Biochemist: Which surface does this nanobody cover on its target, a flavodoxin domain-containing protein from Eubacteriales?

Target: METMIAYSSTHGSAAECAGWLQQMLNGAEIVDLKKRTVDPSPFDCVILGSSVYGGQIQQEVRSYCKRYLGILLQKPLGIYLTCLSREEAEIRRYLESGFPAELAGHLTSFCAPGGAIYFTKMNFLERNISKLLLNRFLKSQGEQTDGKTDYVSLSKEKMKEFAERMTEWEKVPR

Starting nanobody: DVQLQASGGGSVQAGGSLRLSCVASQNINRFVNMGWYRQVPGSQRERVALISKGSTKYAGSVEGRFTISRDNAKNSIYLQMNNLKPEDSAVYYCRADFLTDYWGQGTQVTVSS

Predicted starting complex, target first:
């Protein structure tokens, strides 16, 4: 069983989750879509990952789905999105606006393991924008960020559950 | 909050048929998939069938005998179970998935030889 994990992220949250998945799946092939494109045809299972930035999934993931739509529809497909939002309606909107409806209706599993803001990897403008966004998110909890310390709320346990769901149906081809 | 109500279980002789129903308290289009699982006491829940808007999947042990379907207008999924065998006896649970798992209470299926 060969699994491909193709992802794109601006600051690394989707990459971190891809690394976790590779370990959990005992050697999936990881593809950073910002660096290269790989034809999914040789793989038995595909997982697509994207960070959400500015309310939108990464363009490289959008382009990949468009390019390989027909092949992806013939394979078990999982999607994960890294984002700060915990609201179902908002996360559903990211999925539905970001992916062709045919793929969103084809999923074996879907995961939103949380998000991260890697302030230490950002330029000045990115840090200020991200500080405002994170403070807005934290306001309901009575908390603030200083805009300097990385904020990581990614759930390895949710990614483990996602990996298990992706393999649940793969033991023996029909 | 999402509630799933499973029904349609019962007792039947081997070779018989049953139809399970699962009604969701909300629009089922909100979920990426729904499905049926079954459990015999002392064992893990095992997969039976999965349905999304565009595809279905079946465990090998039930393929060709069971059919999963959905009715968006009734916010329901169904499992038509034909040619039932004693090893199909279990509590059947419906499941819906988006971000978290939602489970029904289960319905008992008993198949006697």
């Amino acid at each position: 069983m060969e699994t491909m994990i193709a992802y794109s992220s601006t600051h690394g949250s989707a990459a971190e989750c891809a690394g976790w998945l590779q370990q959990m799946l005992n050697g999936a092939e990881i593809v950073d879509l910002k660096k290269r494109t790989v034809d999914p045809s040789p793989f038995d299972c595909v997982i697509l990952g994207s960070s959400v930035y500015g309310g939108q999934i990464q363009q490289e993931v959008r382009s990949y789905c468009k390019r390989y739509l027909g092949i992806l529809l013939q394979k078990p497909l999982g999607i994960y999105l890294t984002c700060l939002s915990r609201e179902e309606a908002e996360i559903r909107r990211y999925l539905e606006s970001g992916f062709p409806a045919e793929l969103a209706g084809h999923l074996t599993s879907f995961c939103a393991p949380g998000g991260a803001i890697y302030f230490t990897k950002m330029n000045f403008l990115e840090r200020n924008i991200s500080k405002l966004l994170l403070n807005r998110f934290l306001k309901s909890q009575g908390e603030q960020t200083d805009g300097k310390t990385d904020y990581v709320s990614l759930s390895k346990e949710k990614m483990k559950e996602f990996a298990e769901r992706m393999t649940e149906w793969e033991k023996v081809p029909r | 909050d999402v509630q799933l109500q499973a029904s349609g279980g019962g007792s039947v002789q081997a070779g018989g048929s049953l139809r399970l129903s699962c009604v969701a308290s909300q629009n089922i289009n909100r979920f990426v998939n729904m499905g049926w699982y079954r459990q015999v006491p002392g064992s893990q829940r095992e997969r039976v069938a999965l349905i999304s808007k565009g595809s279905t999947k079946y465990a090998g042990s039930v393929e060709g005998r069971f059919t999963i379907s959905r009715d968006n207008a009734k916010n329901s999924i169904y499992l038509q179970m034909n040619n039932l065998k004693p090893e199909d006896s279990a509590v059947y649970y419906c499941r819906a998935d988006f971000l978290t798992d939602y489970w029904g209470q289960g319905t008992q299926v008993t198949v006697s030889s």

Structural biologist: It covers a hydrophobic patch around the target's I91 and F110, flanked by E88 and R92, plus the G105 to T108 loop and a helix bearing R165, E168 and W169. All structures and outcomes here come from computation, not experiment.

Biochemist: Is the R30K+V32Y+D101I variant predicted to be the better binder?

Structural biologist: No, predicted worse. K30 loses arginine's salt bridge to target E88, Y32 leaves target L107 and F110 for L95, E96 and A104, and I101 makes no lasting contact. Either loss could matter.

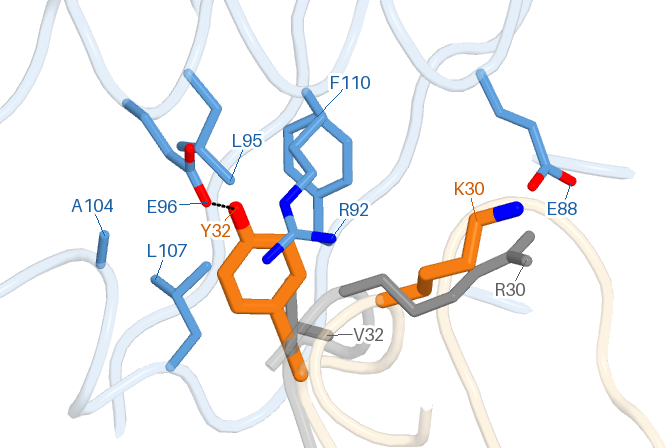
V32Y and R30K near target E88, E96 and F110, with old side chains gray, new ones orange and target residues blue. Here and below, any dashes link polar atoms that lie close in one sampled model; the text follows the consensus of the predictions, so the two can differ.

Biochemist: Does N29D+G54Y leave binding unchanged?

Structural biologist: No, predicted binding goes up, making this the parent for further swaps. Y54 keeps the backbone hydrogen bond to target G105 and adds packing against it and E102, while binder K53 also settles against G105. D29 only grazes target R92, so tyrosine seems the likelier contributor, though it isn't tested alone.

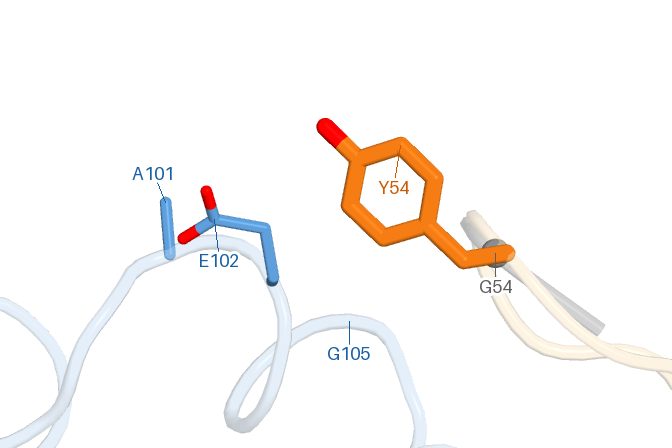
G54Y beside target A101, E102 and G105.

Biochemist: Does L50I+S52F+F98S reduce binding?

Structural biologist: Yes, sharply, in the prediction, and no reliable bound arrangement emerges. In the parent, L50 rests on target T108 and W169, S52 hydrogen-bonds to target G105, and F98 covers the hydrophobic patch. Disturbing them together may be too much.

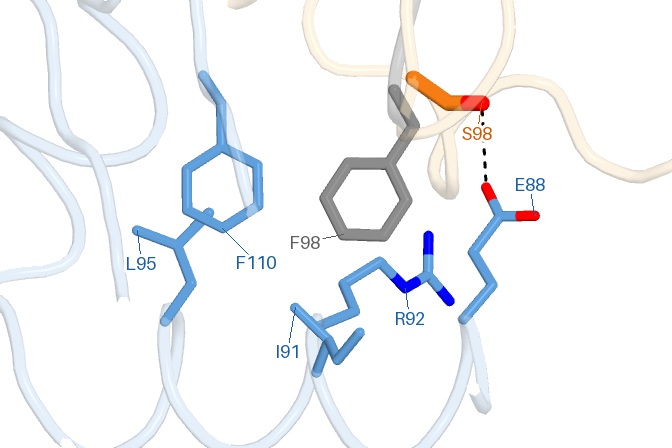
F98S with target I91, R92 and F110.

Biochemist: I need a binder at least as good as the parent. Does F98I clear that bar?

Structural biologist: No, it is predicted to fall short. I98 still meets target E88 and R92 but loses I91 and F110, and binder R30 loses its backbone hydrogen bond to R92. The aromatic ring apparently reaches hydrophobic surface that isoleucine cannot.

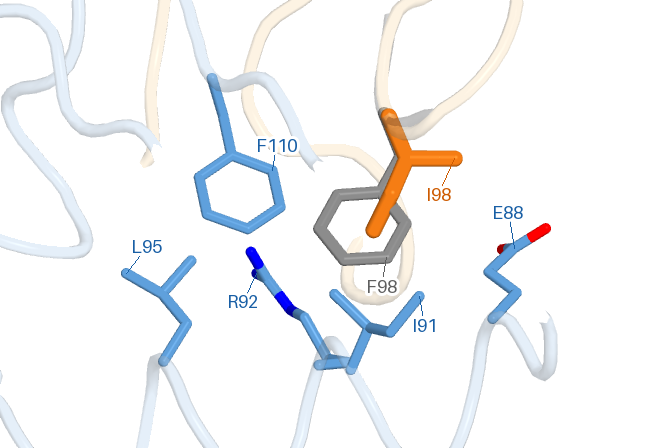
F98I with target E88, I91, R92 and F110.

Biochemist: Is N33K+L99N predicted to bind better?

Structural biologist: No, predicted worse. Binder K33 and R95 gain salt bridges to target E168, and N99 hydrogen-bonds to target A112 and K158. However, N99 leaves target E88 and I91, and binder L50 and K53 lose contacts with the target loop. The new polar bonds may not repay the lost packing.

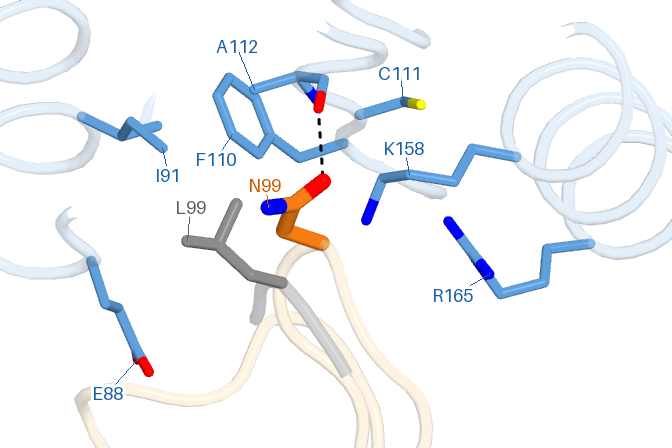
L99N among target I91, F110, A112 and K158.

Biochemist: Does R95N+D101K leave binding unchanged?

Structural biologist: No, computed binding goes down. N95 removes a positive charge near target R165 but also gives up packing against it. K101 then lies against R165, possibly reintroducing the repulsion.

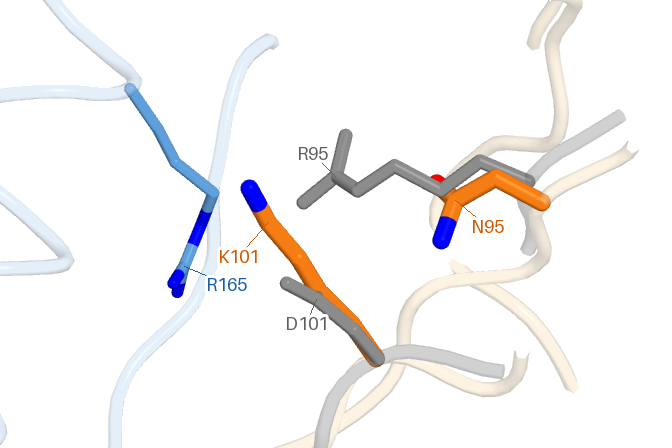
D101K and R95N around target R165.

Biochemist: Does R30D+Y54I+F98H reduce binding?

Structural biologist: Yes, a large drop is predicted, with a complex too uncertain to read contacts from. Chemically, D30 would put a negative charge near target E88, and histidine is more polar than the phenylalanine it replaces. Neither effect can be separated from losing Y54.

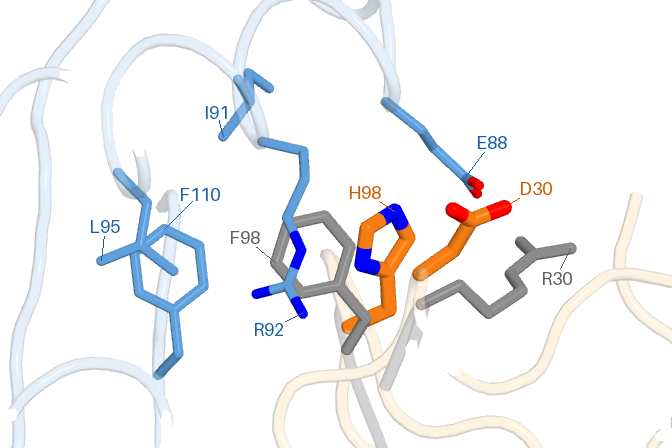
F98H and R30D with target E88, R92 and F110.

Biochemist: Does L99R at least match the parent?

Structural biologist: No, it is predicted to fall far short. The contacts don't explain this: R99 keeps leucine's packing partners and adds a hydrogen bond to the backbone of target R86. One possibility is the cost of stripping water from a charge beside the hydrophobic patch.

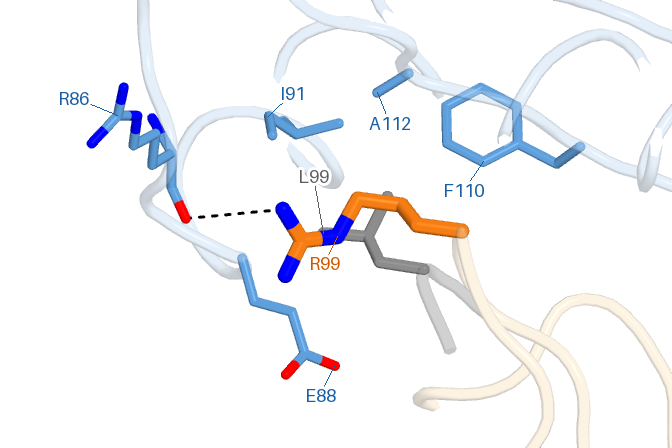
L99R near target R86, I91 and F110.

Biochemist: Is N33T predicted to be the better binder?

Structural biologist: Yes, predicted better, and it becomes the parent. T33 packs against target T108, where asparagine hydrogen-bonds to the backbone, and binder S55 gains contact with target H106. A compact, branched side chain seems to fit this loop more snugly.

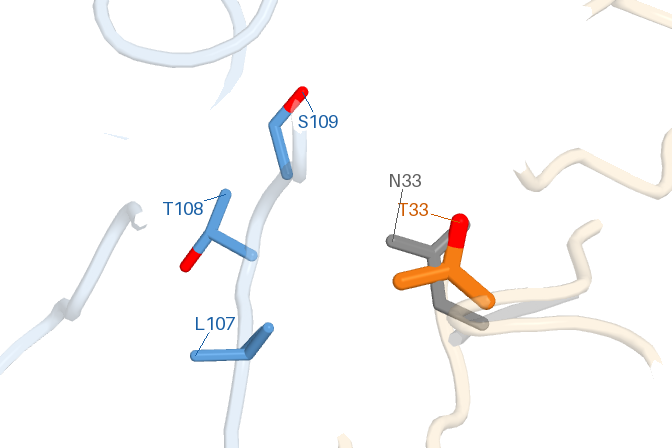
N33T beside target L107, T108 and S109.

Biochemist: Does D29N+K57G+D101S leave binding unchanged?

Structural biologist: No, modelled binding rises, so this variant is carried forward. G57 gives up lysine's packing on target T108 and W169, while binder Y37 gains a hydrogen bond to W169, and binder S52 gains one to target R174 and packs against H106. Removing lysine may let the target's tail approach. The restored N29 and new S101 only brush the target, but their contributions can't be excluded.

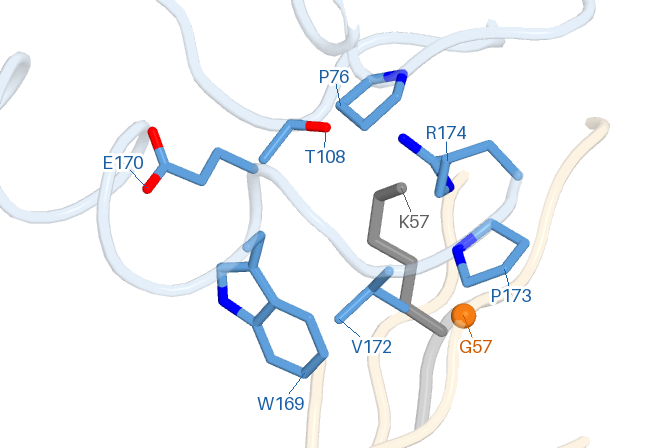
K57G near target T108, W169 and R174.

Biochemist: Does T33L reduce binding?

Structural biologist: Yes, predicted binding falls steeply. Though larger, L33 hardly touches target T108, and binder R30, L50 and S52 all lose packing. That suggests shape matters more here than hydrophobicity.

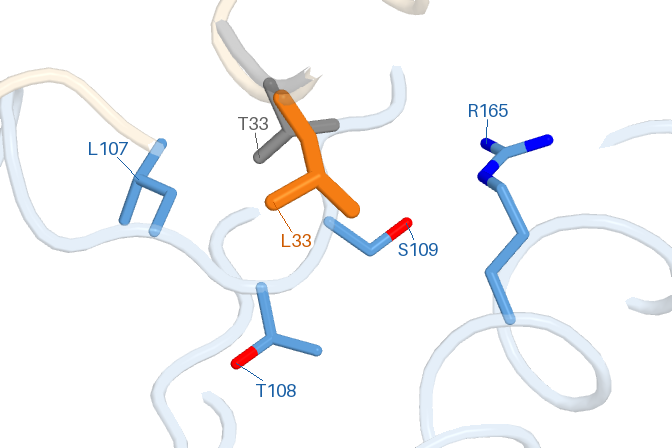
T33L beside target L107 and T108.

Biochemist: I still need to match the parent. Does L99I manage that?

Structural biologist: Yes, it is predicted to be about equal, though the parent keeps L99. I99 holds target E88 and I91 but loses F110, while binder T33 gains hydrogen bonds to the target backbone at L107 and T108. A similar aliphatic side chain appears to be tolerated.

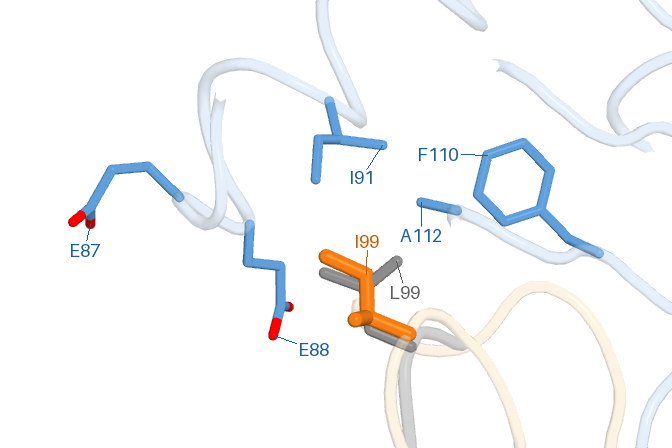
L99I with target E88, I91 and F110.

Biochemist: Is L50R+S52A+F98H predicted to bind better?

Structural biologist: No, predicted much worse. R50 trades packing on target T108 for a hydrogen bond to L107's backbone. A52 lacks the hydroxyl that bonds to target G105 and R174. H98 hydrogen-bonds to target E88 but loses I91. Any of these could contribute.

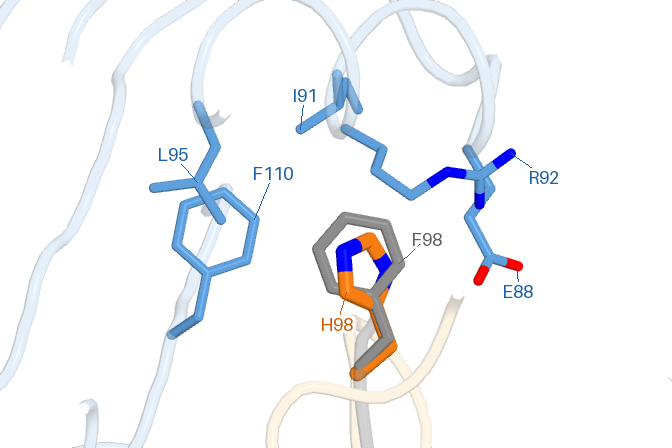
F98H with target E88, I91 and F110.

Biochemist: Does L50V+S52M leave binding unchanged?

Structural biologist: No, it is expected to weaken. The shorter V50 keeps target W169 but loses T108. M52 leans on target L107 without serine's hydrogen bonds, and binder Y37 loses its bond to W169. Lost reach and lost polar bonds are both plausible causes.

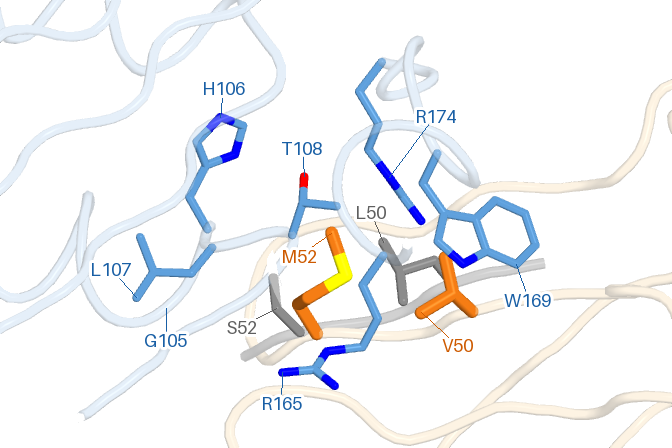
S52M and L50V among target G105, L107, T108, W169 and R174.

Biochemist: Does V32L+D97W reduce binding?

Structural biologist: Yes, by a wide predicted margin. L32 keeps target L107 but loses F110, W97 forfeits aspartate's salt bridge to target R165, and binder Y37 parts from target E168. The added bulk may shift the interface.

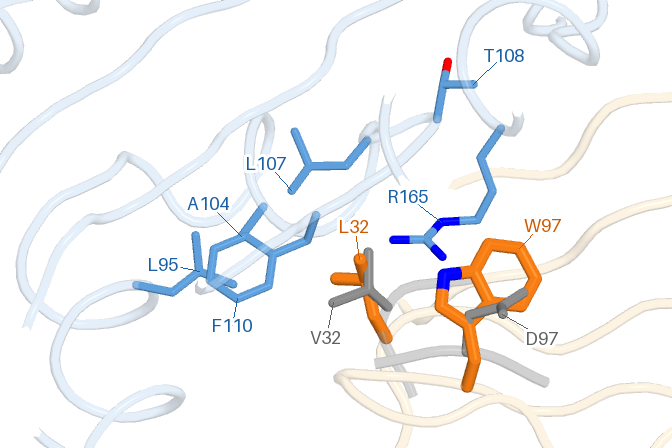
V32L and D97W near target L107, F110 and R165.

Biochemist: Which design comes out best?

Structural biologist: The one carrying N33T+G54Y+K57G+D101S. It has a confidently modelled interface and is predicted to bind far better than the starting nanobody.

Final sequence: DVQLQASGGGSVQAGGSLRLSCVASQNINRFVTMGWYRQVPGSQRERVALISKYSTGYAGSVEGRFTISRDNAKNSIYLQMNNLKPEDSAVYYCRADFLTSYWGQGTQVTVSS

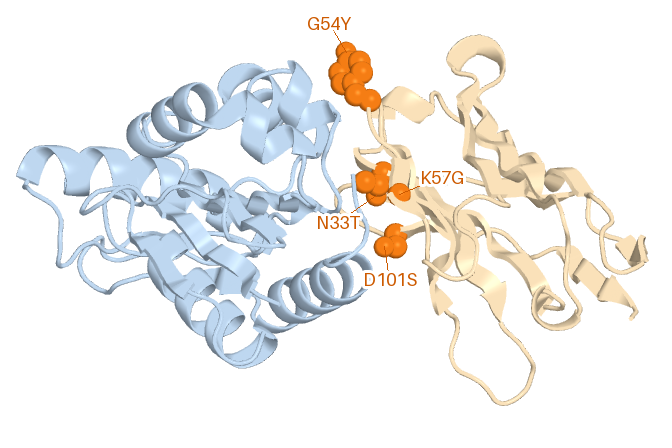
The final complex, with the target pale blue, the binder pale orange and side chains that differ from the start as orange spheres.

Biochemist: So what does this target want from a binder?

Structural biologist: The predictions favor hydrophobic cover over its I91 and F110: phenylalanine at binder position 98 and leucine or isoleucine at 99. Along the target loop they favor threonine at binder position 33 and, judging from combined swaps, leucine at 50, serine at 52, tyrosine at 54 and glycine at 57.

The best model also keeps binder V32 against target L107 and F110, salt bridges from binder R30 and D97 to target E88 and R165 respectively, and the binder's unvaried Y37 and R47 against target E168 and W169.

The predictions disfavor isoleucine at 98, arginine at 99 and leucine at 33, and they generally don't reward new polar bonds bought at the expense of packing on the hydrophobic patch.